# Substitutions in a minibinder designed against bacteriophage protein gp37

Target, bacteriophage protein gp37 from Eubacteriales (possibly a single domain): MLESINIRPYLAQYHDCIEEVTCGGESGEEARICDYAWILNTMMQCVEYNVSFHFKQTGAKFKRGNRIYQIDRKDQLTQAMKAGIDFRAVEK

Starting binder, 91 residues: SLSFEEAASRFLRVAGIMEERLAEGIVDVDVENRQRQALKNYLAYMLIAIRAAKARGEDVSDLRRRFRELFDRAMEIMTRVHAAEMEAAEQ

Structure prediction before any mutation:
């Protein structure tokens, strides 16, 4: 199980030159679990600095609460889109 | 760009609607997608306003506290809405 990554120090220093942060889960047989809560937390860090965020694909194992979903490769992009996590930076 | 107060007011309206829909069991993914985007946009506007106020030399401690409360509320709403959307898809 992956832990949350704190990217706030990076965003604080570089947000003016960052166009977008992209995240995605791993798609192979050895895929680590991609946790919805973890992706949501990362996106909200981007919101704090008005940086665009794109959740590209869930990966093969997508965790929601205590439940882990096995996502076929053909569905990983669509399921990420349906999670509704993306953020587009607002105009200053 | 929005003032802090206007962004907070719009945030509260959208958040309240989303919470009411959750309590009533209403789910429409396209609607929730637009509502999630609105919440995120209003939070971003609040932060821009806080940074502008701080740059003017103002004390922003109350604005930061208020922002954090709304930020945490948005996290909870988004978590609950996604859970409801997943449950509805199973039916």

The site combined a helical surface of the target, bearing Tyr36, Leu40, Met43, Met44, Val47 and Glu48, with a loop running from Gly84 past Phe87 and Val90. The starting binder laid its second helix along the loop and the adjoining helical residues, while its third helix crossed the helical surface toward target Arg64.

All complexes were modeled and all binding outcomes predicted, with nothing measured. Each variant carried one substitution in the current lead, which was initially the starting binder.

Variant 1. E85T replaced a glutamate in the binder's third helix that only grazed target Lys82. Of the two, the current lead and the variant, neither was predicted to be the better binder, and the substitution was not kept. Threonine grazed the same lysine. The opposite charges had not formed a salt bridge, so removing the acid probably sacrificed little.

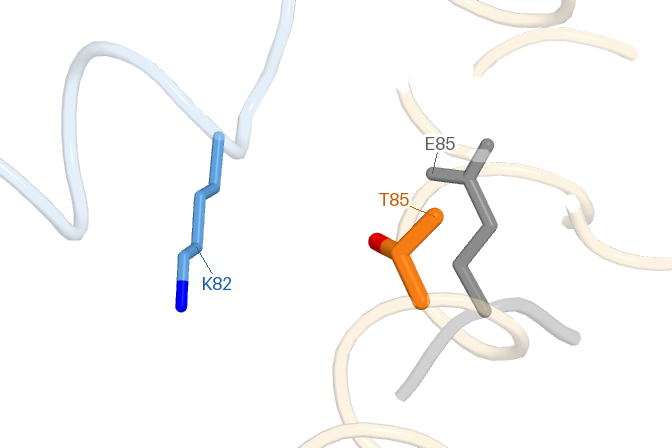
Binder substitution E85T near target Lys82, with the old side chain in gray, the new one in orange and target residues in blue. These views use one predicted model apiece and draw its polar contacts as dashes; a bond that most other predictions lack is treated as absent in the text.

Variant 2. L43V shortened a leucine in the binder's second helix that lightly touched target Met44 and Val47. Carrying L43V, the binder was unchanged in predicted binding, and the lead stood. Valine settled against target Val47, but binder Phe71 and Met75 each lost some packing. The local gain may have been offset by those losses.

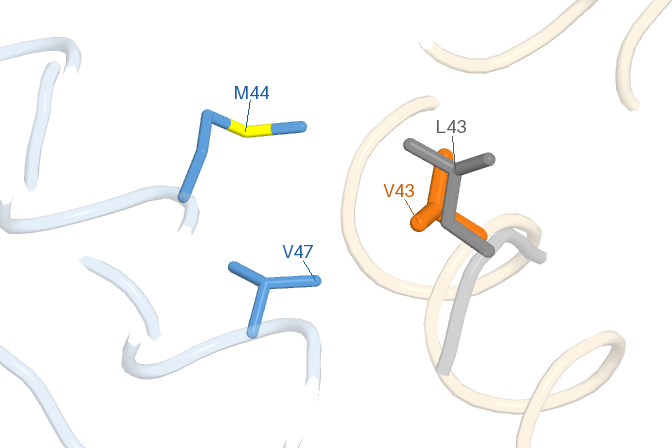
Binder substitution L43V beside target Met44 and Val47.

Variant 3. N33L replaced a second-helix asparagine that made marginal contact with target Gly84. The variant was no different from the current lead in computed binding and was set aside. Leucine made equally marginal contact, suggesting that a hydrophobic side chain found little to bury itself against here.

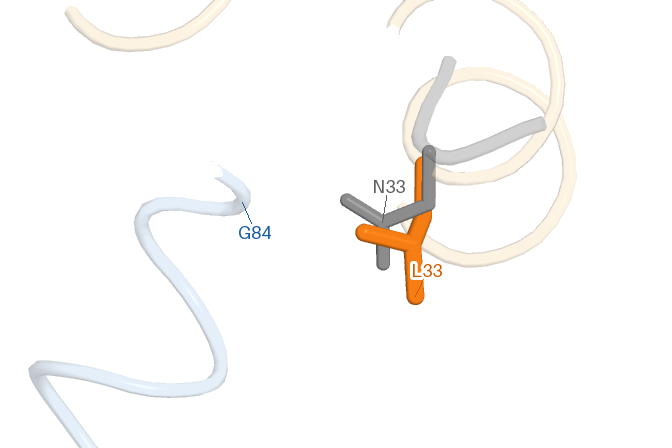
Binder substitution N33L near target Gly84.

Variant 4. R68Q neutralized a third-helix arginine that formed a salt bridge with target Glu48 but also lay near the like charge of target Arg8. Predicted binding was on par with that of the current lead, which was retained. Glutamine made no lasting contact with the target. Attraction and repulsion disappeared together and may have roughly canceled.

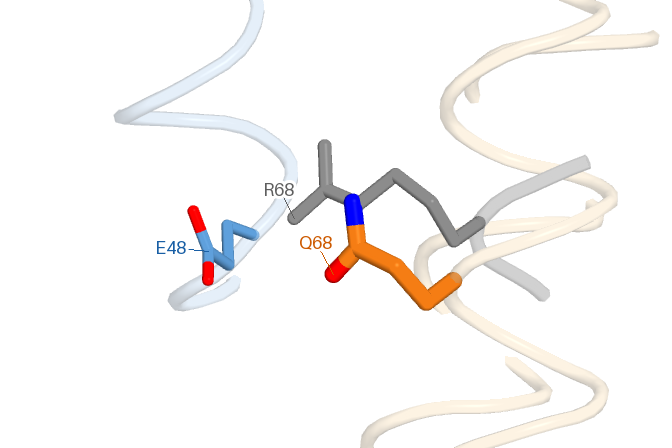
Binder substitution R68Q near target Glu48.

Variant 5. K40I replaced a second-helix lysine that lay against target Met43, Val47 and Phe87 and hydrogen-bonded to the backbone of target Ile85 and Asp86. Neither the variant nor the current lead was predicted to bind better, so lysine stayed. Isoleucine gave up the hydrogen bonds but nestled against target Met43, Ile85 and Phe87. Nonpolar contact apparently could stand in for the lysine's mixture of packing and polar bonding.

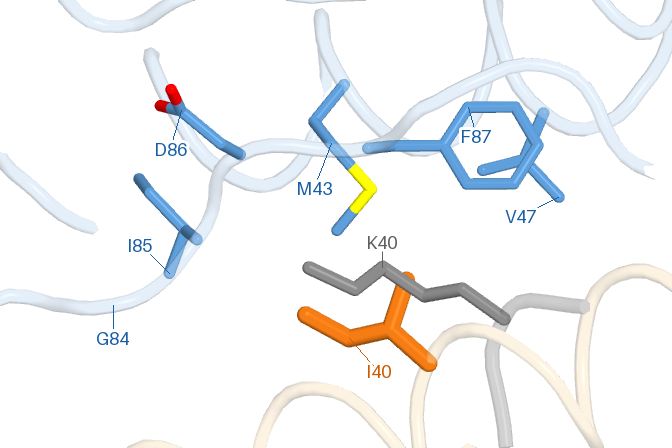
Binder substitution K40I among target Met43, Val47, Gly84, Ile85, Asp86 and Phe87.

Variant 6. Y45F removed the hydroxyl from a second-helix tyrosine resting on target Val90. The substitution left predicted binding unchanged and was not adopted. Phenylalanine rested on the same valine, which suggested that the ring supplied the useful contact.

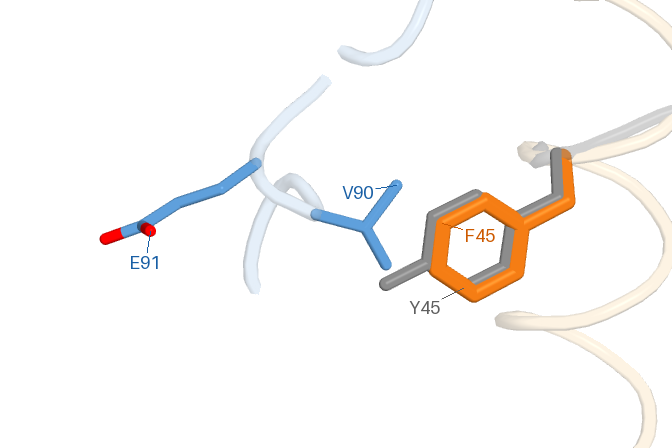
Binder substitution Y45F beside target Val90 and Glu91.

Variant 7. K40W placed tryptophan at the second-helix position where lysine bridged target Met43 and Val47 and the loop from Ile85 to Phe87. The variant was a weaker predicted binder than the current lead and was discarded. It could not be placed on the target reliably, so no new contacts could be assigned. Since isoleucine had been tolerated, the bulk of the rigid indole was a likelier cause than the loss of charge.

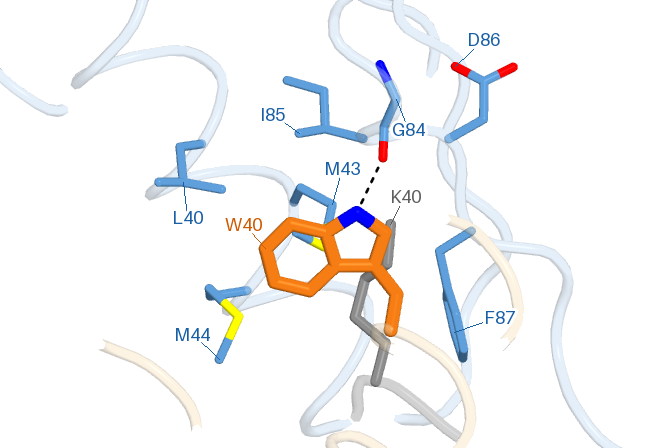
Binder substitution K40W with target Leu40, Met43, Met44 and the loop from Gly84 to Phe87.

Variant 8. F67Y added a hydroxyl to a third-helix phenylalanine that had no consistent contact with the target. Predicted binding was stronger than that of the current lead, and the variant took its place. Tyrosine just reached target Glu48, while binder Arg68 lost its salt bridge to that residue. These contacts did not readily explain the gain.

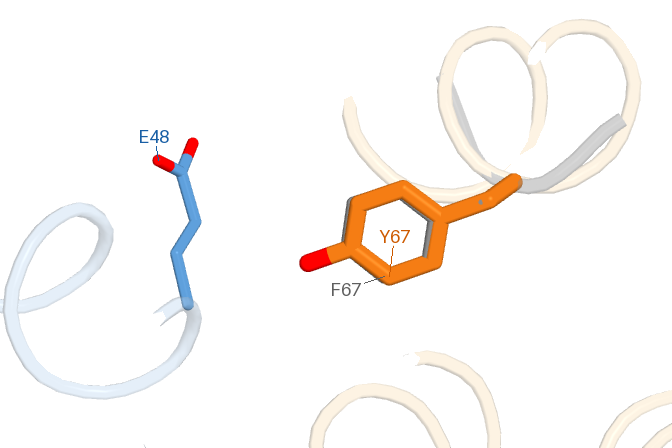
Binder substitution F67Y near target Glu48.

Variant 9. L47G removed a second-helix side chain that pressed against target Glu48. Of the two designs, the variant was predicted to be the better binder, and it became the lead, now carrying F67Y and L47G. Glycine scarcely touched the glutamate, but binder Tyr67 now lay against it and binder Arg68 regained its salt bridge. Although glycine usually destabilizes helices, removing the leucine may have made room for these neighbors and relieved a carboxylate of a nonpolar partner.

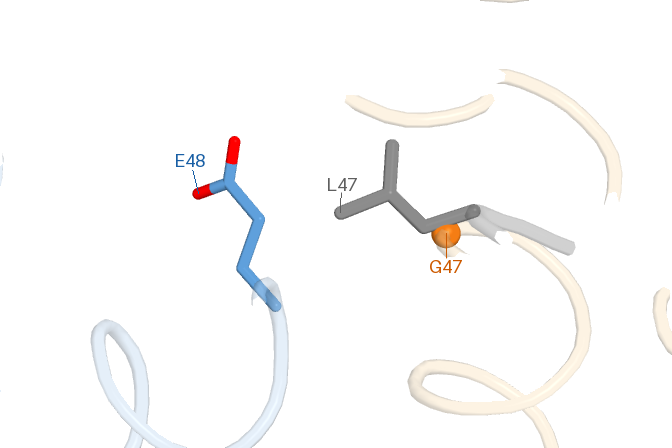
Binder substitution L47G beside target Glu48.

Variant 10. A83Q lengthened a third-helix alanine that brushed target Arg64. Carrying A83Q, the binder was unchanged in predicted binding, and alanine was retained. Glutamine found no stable partner on the target, probably because its longer side chain faced solvent.

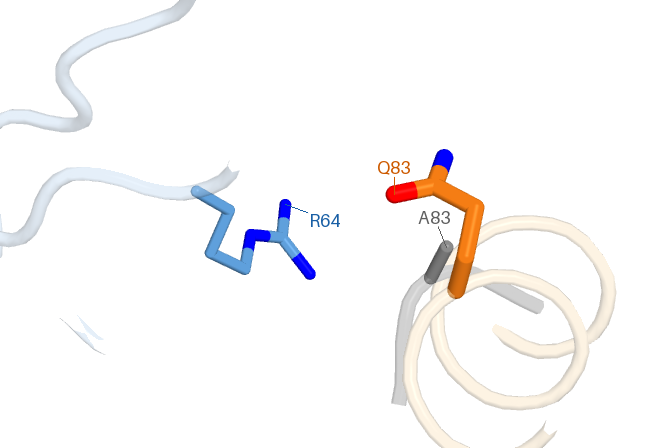
Binder substitution A83Q near target Arg64.

Variant 11. F71Q exchanged a third-helix phenylalanine, which lay against target Met44, for a polar residue. The variant was a stronger predicted binder than the current lead and succeeded it, with F67Y and L47G still in place. Glutamine kept the packing against target Met44 and added hydrogen bonds to that residue's backbone and to target Arg8. Binder Leu43 also closed on target Met44, although binder Glu90 lost a salt bridge to target Arg67. The amide probably satisfied polar groups that a phenyl ring could only cover.

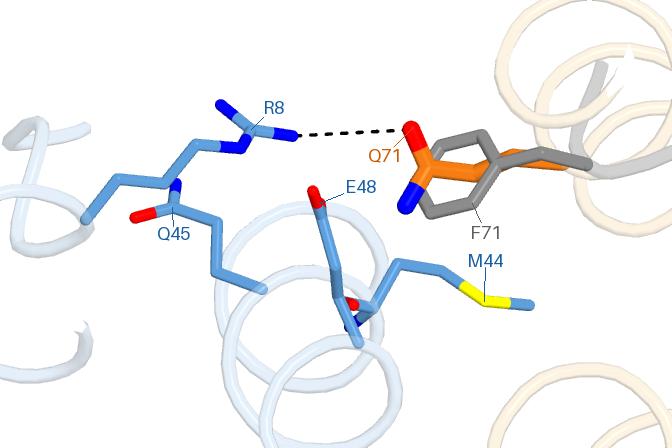
Binder substitution F71Q among target Arg8, Met44, Gln45 and Glu48.

Variant 12. A38S altered a second-helix alanine that did not engage the target. Computed binding was on par with that of the current lead, and the substitution was dropped. Serine likewise stayed out of contact. The hydrogen bond from binder Gln71 to target Arg8 was absent, suggesting that this bond alone was not decisive.

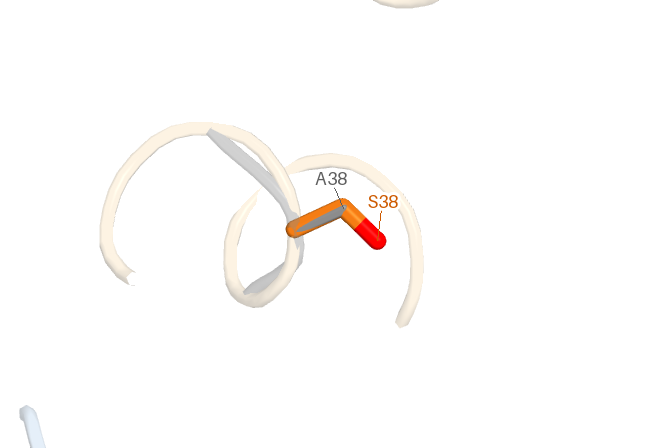
Binder substitution A38S, with no target residue near enough to be drawn.

Variant 13. A44G removed a second-helix methyl group that sat against target Phe87 and Val90. Neither design emerged as the better predicted binder, and the lead stood. Glycine only skimmed target Val47 and Val90. The methyl contact evidently contributed little, and the space it left brought no advantage.

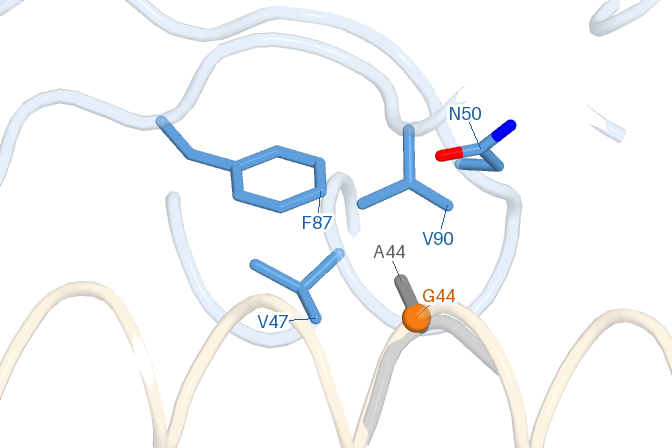
Binder substitution A44G near target Val47, Asn50, Phe87 and Val90.

Variant 14. R51E reversed the charge of a second-helix arginine that hydrogen-bonded to the backbone of target Glu48 and leaned on target Tyr49. With R51E, predicted binding was unchanged, so arginine was kept. Glutamate preserved the tyrosine contact but not the hydrogen bond. Neither that bond nor the sign of the charge appeared to matter much.

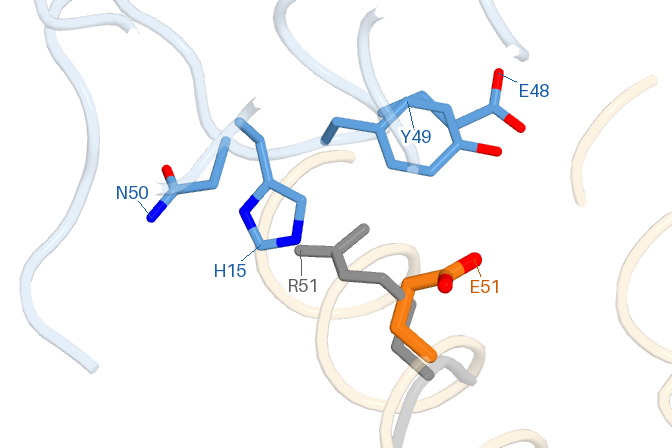
Binder substitution R51E near target His15, Glu48, Tyr49 and Asn50.

Variant 15. Y67F restored the original phenylalanine in the binder's third helix, where tyrosine now lay against target Glu48. The variant was no different from the current lead in predicted binding, and tyrosine was carried forward. Phenylalanine made the same contact, which it had lacked in the starting binder. With L47G and F71Q present, the ring seemed sufficient, so any earlier benefit of the hydroxyl may have depended on its surroundings.

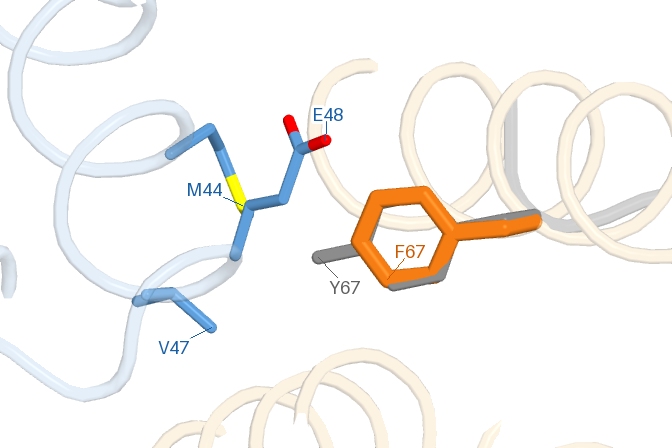
Binder substitution Y67F beside target Met44, Val47 and Glu48.

Variant 16. L43Y enlarged the second-helix leucine that now rested against target Met44. Predicted binding was weaker than that of the current lead, and the variant was rejected. Tyrosine spread across target Met44, Val47 and Glu48, but binder Gln71 lost its hydrogen bonds to both target Arg8 and the Met44 backbone. The larger ring probably disturbed the glutamine's placement, at a cost the added packing did not repay. The smaller valine had been tolerated here, though in an earlier lead.

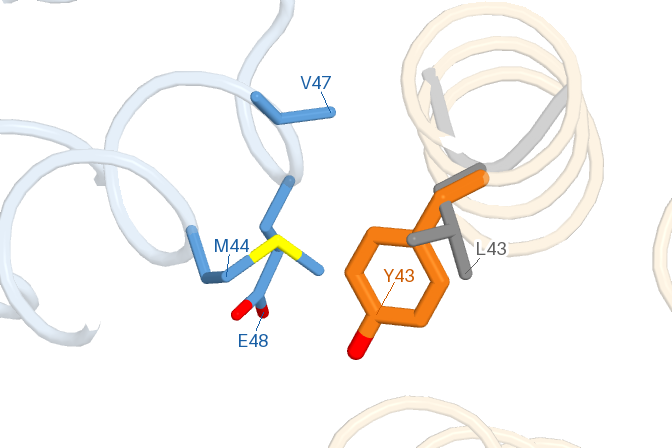
Binder substitution L43Y beside target Met44, Val47 and Glu48.

Variant 17. R36H replaced a second-helix arginine that lay against target Gly84. Of the two designs, the current lead was predicted to bind better and was retained. Histidine lost the glycine contact and only grazed target Met44. Elsewhere, binder Met75 and Thr79 lost packing and binder Gln71 released target Arg8, while binder Gln37 and His82 gained hydrogen bonds. The shorter side chain may have been unable to reach the loop, although the scattered changes left the cause uncertain.

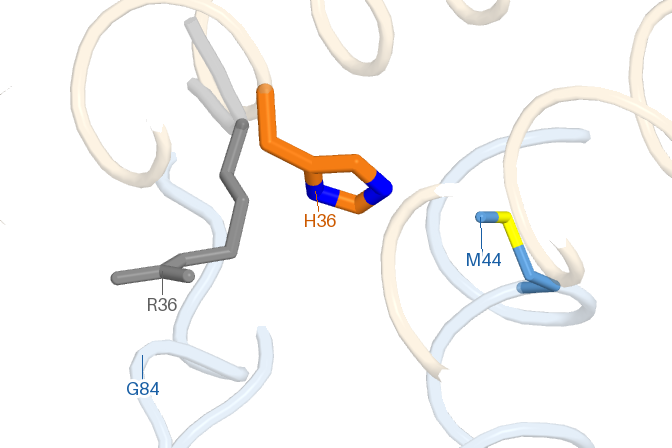
Binder substitution R36H with target Met44 and Gly84.

Variant 18. R51T shortened the second-helix arginine that reached target Tyr49 and the backbone of target Glu48. Carrying R51T, the binder was unchanged in predicted binding, and the lead stood. Threonine maintained no contact with the target. Together with R51E, this suggested that the position added little despite its contacts.

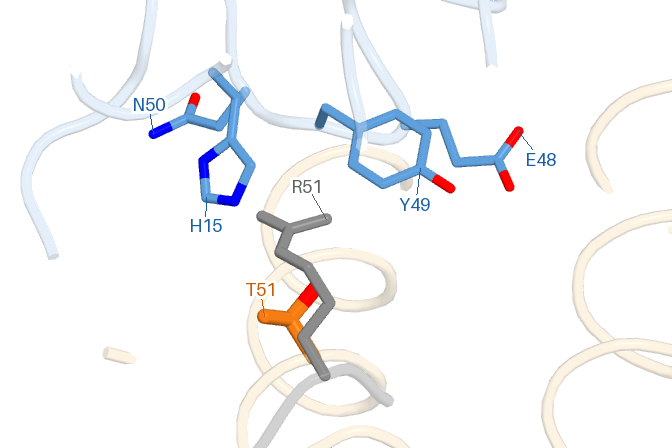
Binder substitution R51T near target His15, Glu48, Tyr49 and Asn50.

The best design overall was variant 11, which combined L47G, F67Y and F71Q. It was predicted to bind far better than the starting binder, and its interface was modeled with confidence.

Final binder: SLSFEEAASRFLRVAGIMEERLAEGIVDVDVENRQRQALKNYLAYMGIAIRAAKARGEDVSDLRRRYRELQDRAMEIMTRVHAAEMEAAEQ

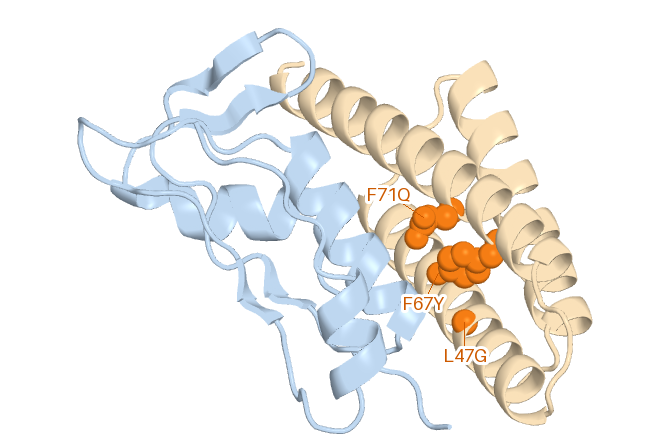
The final complex, with the target in pale blue, the binder in pale orange and side chains that differ from the start as orange spheres.

Against this target, the predictions favored a close, partly polar fit around target Met44 and Glu48. On the binder, that meant glycine rather than leucine at position 47, an aromatic ring at 67 and a glutamine at 71 able both to pack against target Met44 and to bond to its backbone. Along the target loop, they favored the long arginine over histidine at binder position 36, and lysine or isoleucine at 40. Binder Asn41, Ala44 and Tyr45 covered target Val90, while binder Met75, Met78, Thr79 and His82 covered the surface around target Tyr36 and Leu40. Of these, only positions 44 and 45 were varied, and they accepted glycine and phenylalanine, respectively.

The substitutions tried at binder positions 33, 38, 51, 68, 83 and 85 made no appreciable difference to predicted binding, even where a salt bridge or hydrogen bond was removed. The models mainly disfavored shortening binder Arg36 to histidine and placing large aromatic residues at binder positions 40 and 43, where aliphatic side chains of moderate size were accommodated.